Nanobody variants against a plant 5-formyltetrahydrofolate cyclo-ligase

A loop arginine stands out at this site on 5-formyltetrahydrofolate cyclo-ligase from flowering plants (Mesangiospermae), offering a positive charge among several hydrophobic side chains. All structures and outcomes here are model predictions, so experiments might show something different.

Target sequence: MMNNTNQEQQQQNQLQDAHLEDDEIQRLVLEAPWFRSCQRLCAYISCSVLREVDTAKVLAESLANPAEDGNLQMRKKLYVPRVEDKNRNMRMLNISRLDDLIANSMDILEPAPVDGDGNEREDVMQANDPVDLFILPGLAFDRSGRRLGRGGGYYDNLLTNYKALAEARNWKQPLLVALSYSVQIVDEESISVTPSDVPVDALVSPSGVIPISSVALERMTV

Starting nanobody: EVQLVESGGGLVQPGGSLTLSCAASGSTSGIDVMAWYRQAPGKKRELVAGINILGLAGYMDSVKGRFTISRDNAKNSVYLQMNSLRAEDTAVYYCAAETADKPKVKDYWGQGTLVTVSS

Modelled complex:
């Protein structure tokens, strides 16, 4: 009796954590002032089968037209990743609709480089205005902003290049926010770093928004 | 180099169950994600379930609640328990693996095991 109940509770907790954590993390992002006020953002397209924190609602809200305000300039500009090769090359491409996403040969959603009208999609590195926010994935995170992982240097390479671009143009640096399940937050001694790693500014977990860097503490004061 | 070997496919009636197994051998220390894909005749290959080295598991919507993926890191093996099988689950099922140094690229694939759900 007791052993069966413990096994069922463990399985139910695993399922509940997956469903409840996705919803709560996204709610925290959607309600955050730093998300609501951002005009230009990069965000990953979650793959639930690979167990990334869900971004479907964040992407949908970023694409929503604030027609009640009557000002198209208040609509956010959203860039999403397309992996170009196995050598850590990734672009962040603008989409205007979720239907712009197609599954690649690995059944992973990404934007085609050309839209349905034959126009090349804007690459974030070619944009004329600064990105306010990056929403980042990872395998594991610690409370000092280290990120292990899943990006395999793709995000570290992209972020290094974008930070250099922003510096050259005298632009404000973007806020780097990672979305994390509770089990992905690990002790600080568990993640090794290299000089090329780019730390995140904050974590969003089911327990709340966790500012880490001084930039995050200033920009996320609530 | 990693080799993946699937087993457990077969013919089963609707509502039945099967367990697929995938054993990894070779240079397995870098494997992060192990996943099951399936491909029905004339259809695109689809990602069915995945599990990472931390034990976080995910599923496509149509199999949630019916399929369970599990992983034994000591045996370098992944399993797919398939319950309440339906005709639309008929496909060749492939085991795939992704290493941490090449994320989102599945470099290693098994040969596939056929699952047929038919009365």
């Amino acid at each position: 009796m007791m052993n069966n109940t413990n096994q069922e509770q463990q399985q139910q907790n695993q399922l509940q954590d997956a469903h409840l954590e996705d919803d709560e993390i996204q709610r925290l992002v959607l309600e955050a002032p730093w998300f609501r006020s951002c005009q230009r953002l990069c965000a990953y397209i979650s793959c639930s089968v690979l167990r990334e924190v869900d971004t479907a609602k964040v992407l949908a809200e970023s694409l929503a037209n604030p027609a009640e305000d009557g000002n198209l300039q208040m609509r956010k500009k959203l860039y999403v990743p397309r992996v170009e090769d196995k050598n850590r090359n990734m672009r962040m491409l603008n989409i205007s609709r979720l239907d712009d996403l197609i599954a690649n040969s690995m059944d992973i959603l990404e934007p085609a480089p050309v839209d349905g009208d034959g126009n090349e999609r804007e690459d974030v590195m070619q944009a004329n205005d600064p990105v306010d926010l990056f929403i980042l994935p990872g395998l594991a995170f610690d409370r000092s902003g280290r990120r292990l992982g899943r990006g395999g240097g793709y995000y570290d390479n992209l972020l290094t290049n974008y930070k250099a671009l922003a510096e050259a143009r005298n632009w404000k640096q973007p806020l780097l926010v990672a979305l994390s399940y509770s089990v992905q937050i690990v002790d600080e001694e568990s993640i090794s770093v290299t000089p090329s790693d780019v730390p995140v500014d904050a974590l969003v977990s089911p327990s709340g928004v966790i500012p880490i860097s001084s930039v995050a503490l200033e920009r996320m004061t609530v | 180099e990693v080799q993946l070997v699937e087993s457990g496919g077969g013919l089963v009636q609707p509502g039945g169950s099967l367990t697929l197994s995938c054993a990894a051998s070779g240079s397995t220390s870098g494997i992060d994600v192990m996943a099951w894909y399936r491909q029905a005749p004339g259809k695109k290959r689809e990602l069915v379930a995945g599990i990472n080295i931390l034990g976080l598991a995910g599923y496509m919507d149509s199999v949630k609640g019916r399929f369970t993926i599990s992983r034994d890191n000591a045996k370098n093996s992944v399993y797919l328990q398939m319950n309440s099988l339906r005709a639309e689950d008929t496909a060749v099922y492939y085991c795939a693996a992704e290493t941490a140094d090449k994320p989102k690229v599945k470099d290693y694939w098994g040969q596939g095991t056929l699952v047929t759900v038919s009365s």

Numbering is sequential along each chain and follows no antibody scheme. At the start, binder D32 and E98 form salt bridges with that arginine, target R150. Binder L47 rests on target V49 and L50, while binder Y37, K106 and W109 gather around target M106.

1. What does V33->D do in CDR1? Prediction: It is expected to be very harmful. Binder V33 only brushes target L50 and R150, and with aspartate the nanobody has no reliable placement. An acid might seem to suit the arginine, but stripping water from it beside a leucine may cost more than it gains.

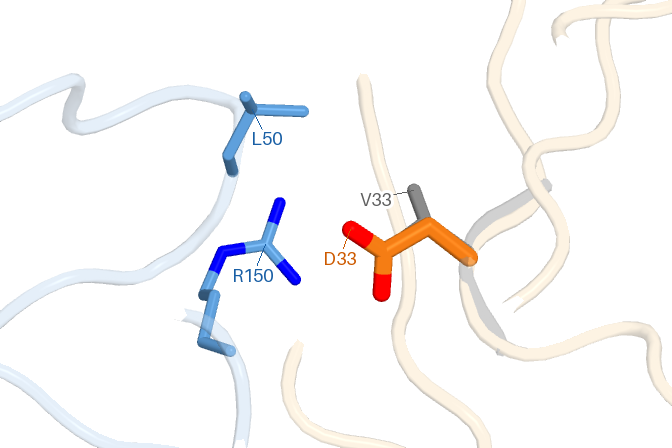
V33->D is laid onto the earlier pose, with the old side chain gray, the new one orange and target L50 and R150 blue. In every panel, a dashed line is a polar contact in that particular model; the discussion ignores those that don't recur across predictions.

2. How does L56->F fare in CDR2? Prediction: The edit is predicted to be strongly harmful. Binder L56 lies against target R51, V183 and Q184, whereas the phenylalanine design finds no dependable pose. Both side chains are hydrophobic, which suggests that shape matters here.

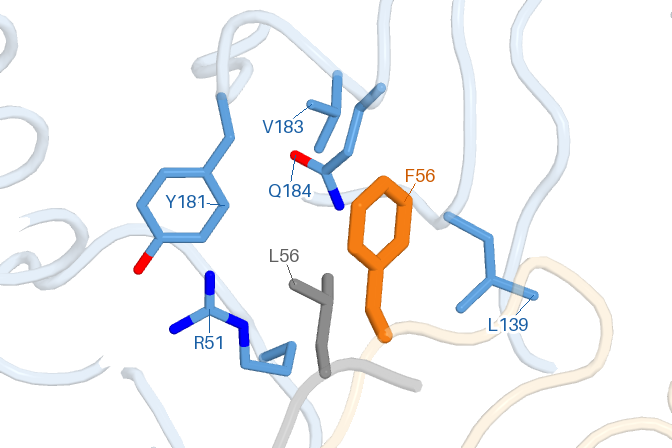
L56->F is shown with target R51, L139, Y181, V183 and Q184.

3. What if V33->L is paired with G58->Q in CDR2? Prediction: Together they are predicted to be very harmful. Binder V33 grazes target L50 and R150, and binder G58 grazes target S48, V49 and R51. The variant's position is uncertain, and either larger side chain could be crowding this target loop.

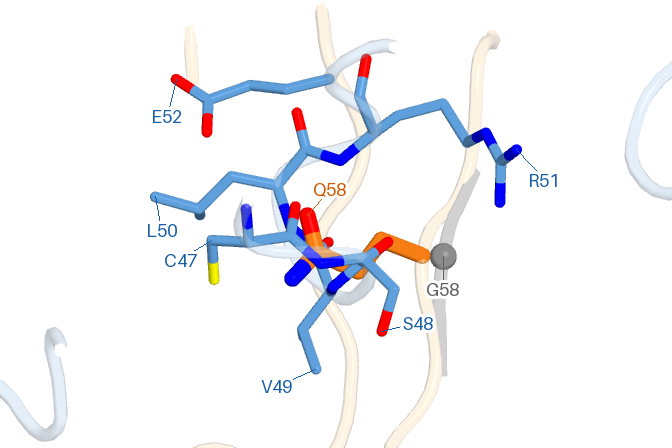
G58->Q is overlaid on the earlier pose beside target C47 through E52.

4. What follows from D107->V in CDR3? Prediction: A large harmful effect is expected. Binder D107 forms a salt bridge with target K86, which valine cannot do. Losing that charge pair may be why no convincing complex emerges.

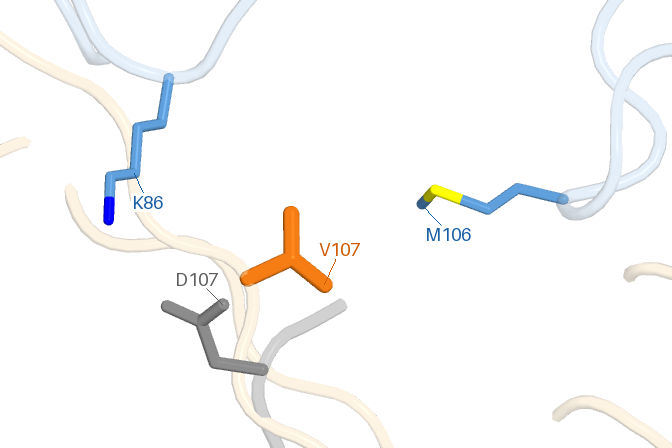
The binder's D107->V appears with target K86 and M106.

5. How do G58->L and Y59->L work together in CDR2? Prediction: This pair is predicted to be highly harmful. Both original residues lightly touch target S48 and V49, and the variant cannot be placed with confidence. Added bulk at 58, loss of the ring at 59, or both could be responsible.

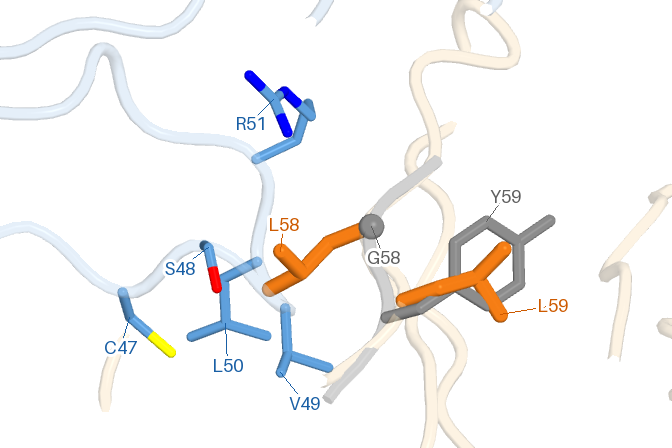
G58->L and Y59->L are laid onto the earlier pose near target C47 through R51.

6. What about G58->T alone? Prediction: By itself it is expected to be very harmful. Glycine's glancing contact with target S48, V49 and R51 gives way to an unresolved pose. Having no side chain may be what lets this position approach the loop.

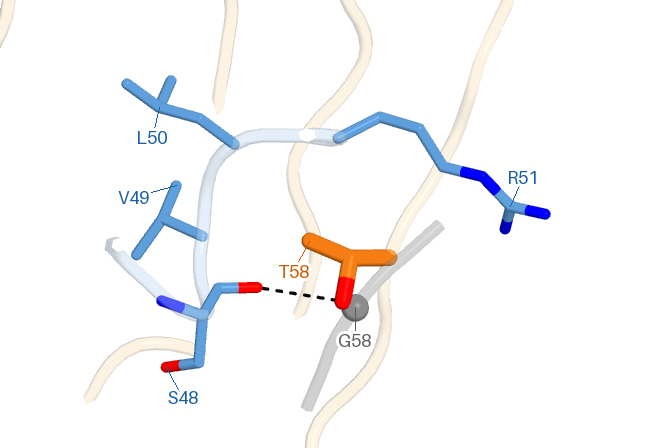
G58->T is drawn beside target S48, V49, L50 and R51.

7. What happens with L56->I and Y59->K? Prediction: The combination is predicted to be severely harmful. Binder L56 normally meets target R51, V183 and Q184, and binder Y59 skims target S48 and V49, but the new contacts cannot be trusted. Isoleucine branches nearer the backbone and lysine adds a charge, and this design cannot separate the two effects.

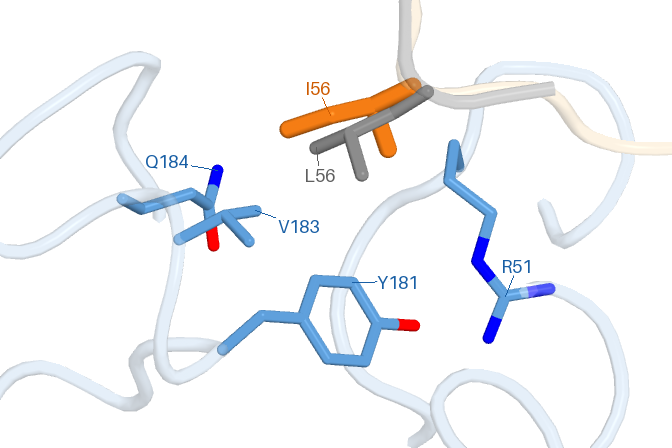
L56->I is superimposed on the earlier pose with target R51, Y181, V183 and Q184.

8. How does the long, flexible side chain of G58->R fare? Prediction: Arginine is expected to be very harmful. Glycine sits at the edge of target S48, V49 and R51, while the variant has no clear docking position. Crowding is a plausible cause, as with threonine, and repulsion from target R51 may add to it.

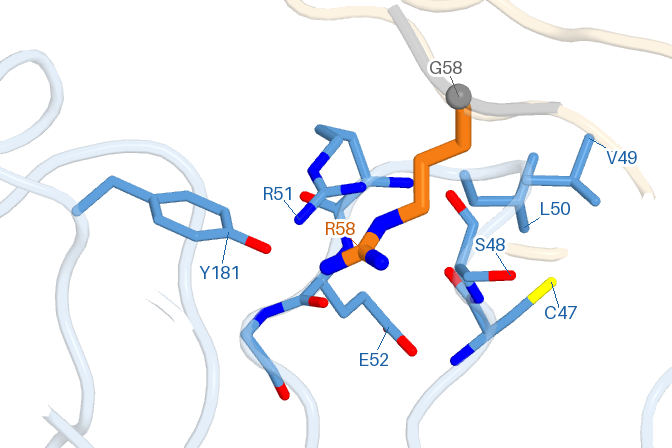
G58->R is laid onto the earlier pose among target C47 through V53 and Y181.

9. What comes of G50->L in CDR2 with P103->Y in CDR3? Prediction: The expected effect is strongly harmful. Binder G50 shares a backbone hydrogen bond with target V49, and binder P103 nestles against target R150, G151 and Y154. Both edits add bulk where the proteins already meet, so either might explain the lack of a reliable pose.

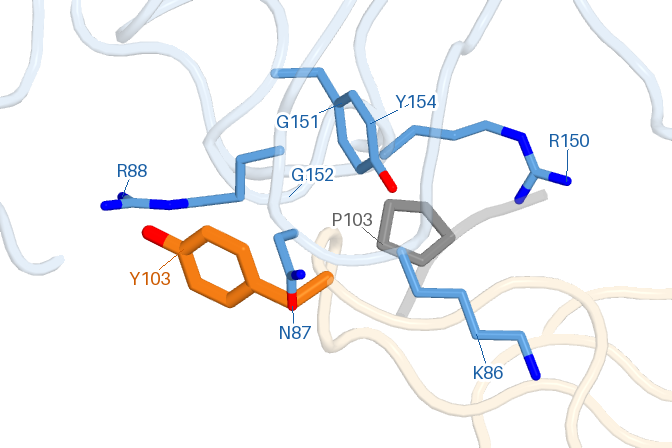
P103->Y is overlaid on the earlier pose near target K86 through R88, R150 through G152, and Y154.

10. What do G55->K and G58->A do in CDR2? Prediction: They are predicted to be very harmful. Binder G55 has no consistent target contact, binder G58 just reaches target S48, V49 and R51, and the variant's placement is doubtful. Even a methyl group may be too much at 58, though replacing glycine at 55 could instead strain CDR2.

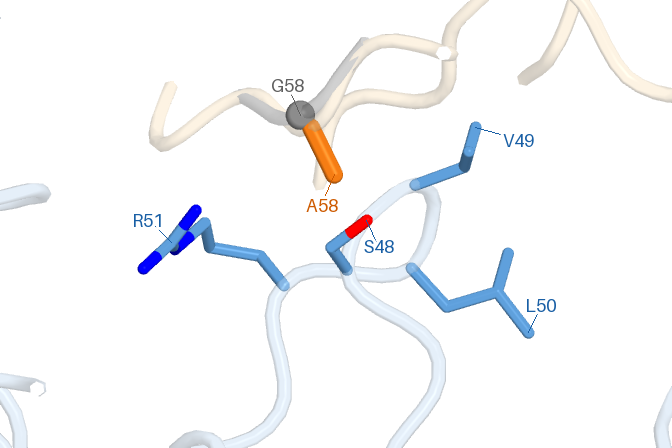
G58->A is set onto the earlier pose beside target S48 through R51.

11. What does G58->L do with binder Y59 left in place? Prediction: A very harmful result is expected. The light contact with target S48, V49 and R51 is replaced by no credible arrangement. This edit alone could therefore account for the outcome of design 5, probably through crowding.

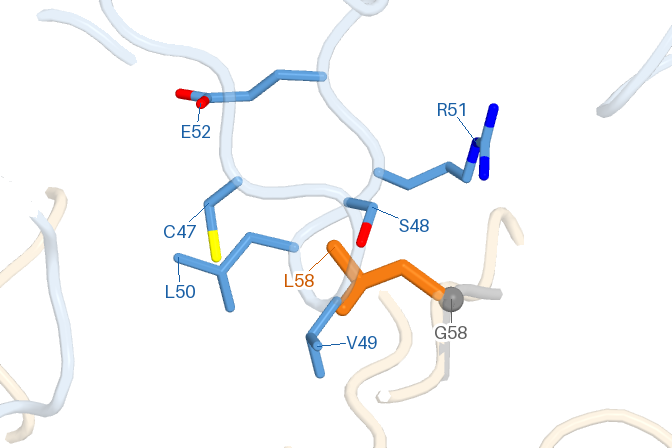
G58->L is laid onto the earlier pose with target C47 through E52.

12. How does L56->Y compare with the best design so far, still the starting nanobody? Prediction: Tyrosine is predicted to be highly harmful. Leucine's packing against target R51, V183 and Q184 has no dependable counterpart in the variant. Alongside the phenylalanine and isoleucine designs, this suggests a preference for leucine's particular shape.

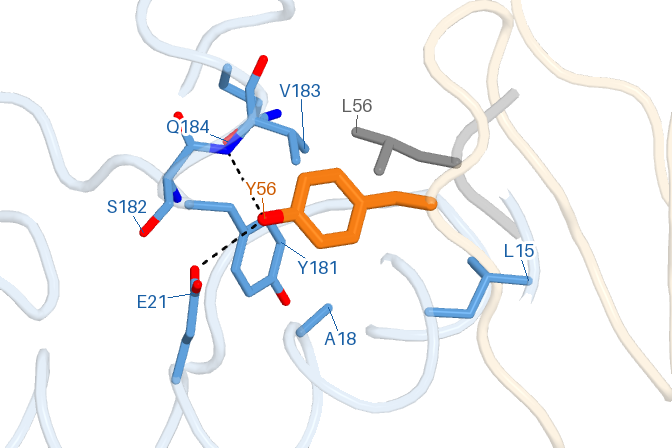
L56->Y is shown with target L15, A18, E21 and Y181 through Q184.

13. What if CDR3 takes K104->I and K106->F? Prediction: The pair is predicted to be very helpful, and both edits carry forward in the best design so far. Binder K104 only brushes target E52 and M106, whereas I104 presses against target L50. Binder F106 keeps the lysine's contact with target M106 and also reaches L50. Hydrophobic side chains probably suit this leucine and methionine better than charged ones, though neither edit is tested alone. Elsewhere, binder Y59 and G65 gain contact with target Q11 and binder K64 with target L15, while binder L54 leaves target L139.

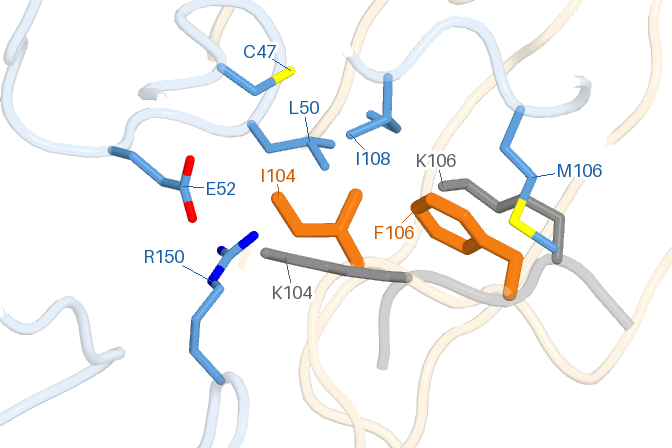
K104->I and K106->F appear with target C47, L50, E52, M106, I108 and R150.

14. What does adding E98->G in CDR3 do? Prediction: It is expected to be helpful, and the edit is kept. In the best design so far, binder E98 no longer holds its starting salt bridge or any steady target contact, and glycine makes none either. Direct contacts therefore do not explain the gain. CDR3 may settle differently, since binder A100 now lies against target L139 and L148. Meanwhile, binder K64, G65 and N83 lose their contacts with target L15, Q11 and N4, respectively.

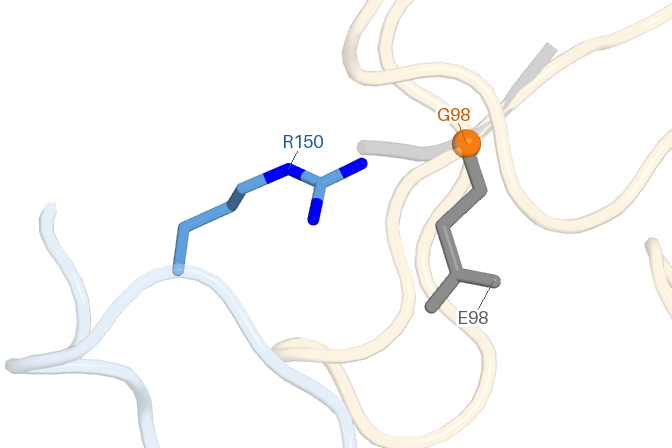
E98->G is drawn with target R150.

Design 14 is the best overall. It carries K104->I, K106->F and E98->G, ranks far above the start and has a confidently predicted interface.

Final sequence: EVQLVESGGGLVQPGGSLTLSCAASGSTSGIDVMAWYRQAPGKKRELVAGINILGLAGYMDSVKGRFTISRDNAKNSVYLQMNSLRAEDTAVYYCAAGTADKPIVFDYWGQGTLVTVSS

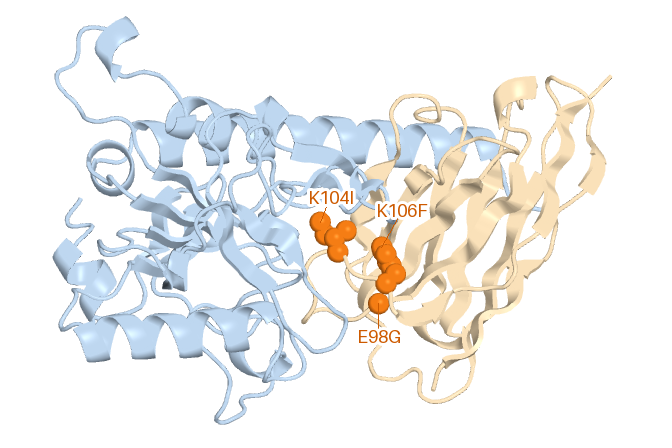
The whole final complex shows the target in pale blue and the binder in pale orange, with side chains that differ from the start as orange spheres.

What does this target want from a binder? The predictions favor a largely hydrophobic CDR3 face, with binder I104 and F106 covering target L50, M106 and I108. Binder P103 meets target V83, M90, Y154 and Y155, and binder A100 meets target L139 and L148, with glycine preferred to glutamate at 98. Acidic side chains complement the target's arginines, binder D32 pairing with R150 and binder D101 with R88. The framework contributes too: binder L47 and W109 supply hydrophobic packing, while binder Y37 and R45 hydrogen-bond to the backbone of target M106 and S105.

The predictions also favor keeping leucine at binder position 56 and glycine at 58. They argue against aromatic rings at 56, added bulk at 58, aspartate at 33 and, at least in the starting design, valine at 107. As binder V33 and G58 suggest, a residue that hardly touches the target may still be difficult to replace.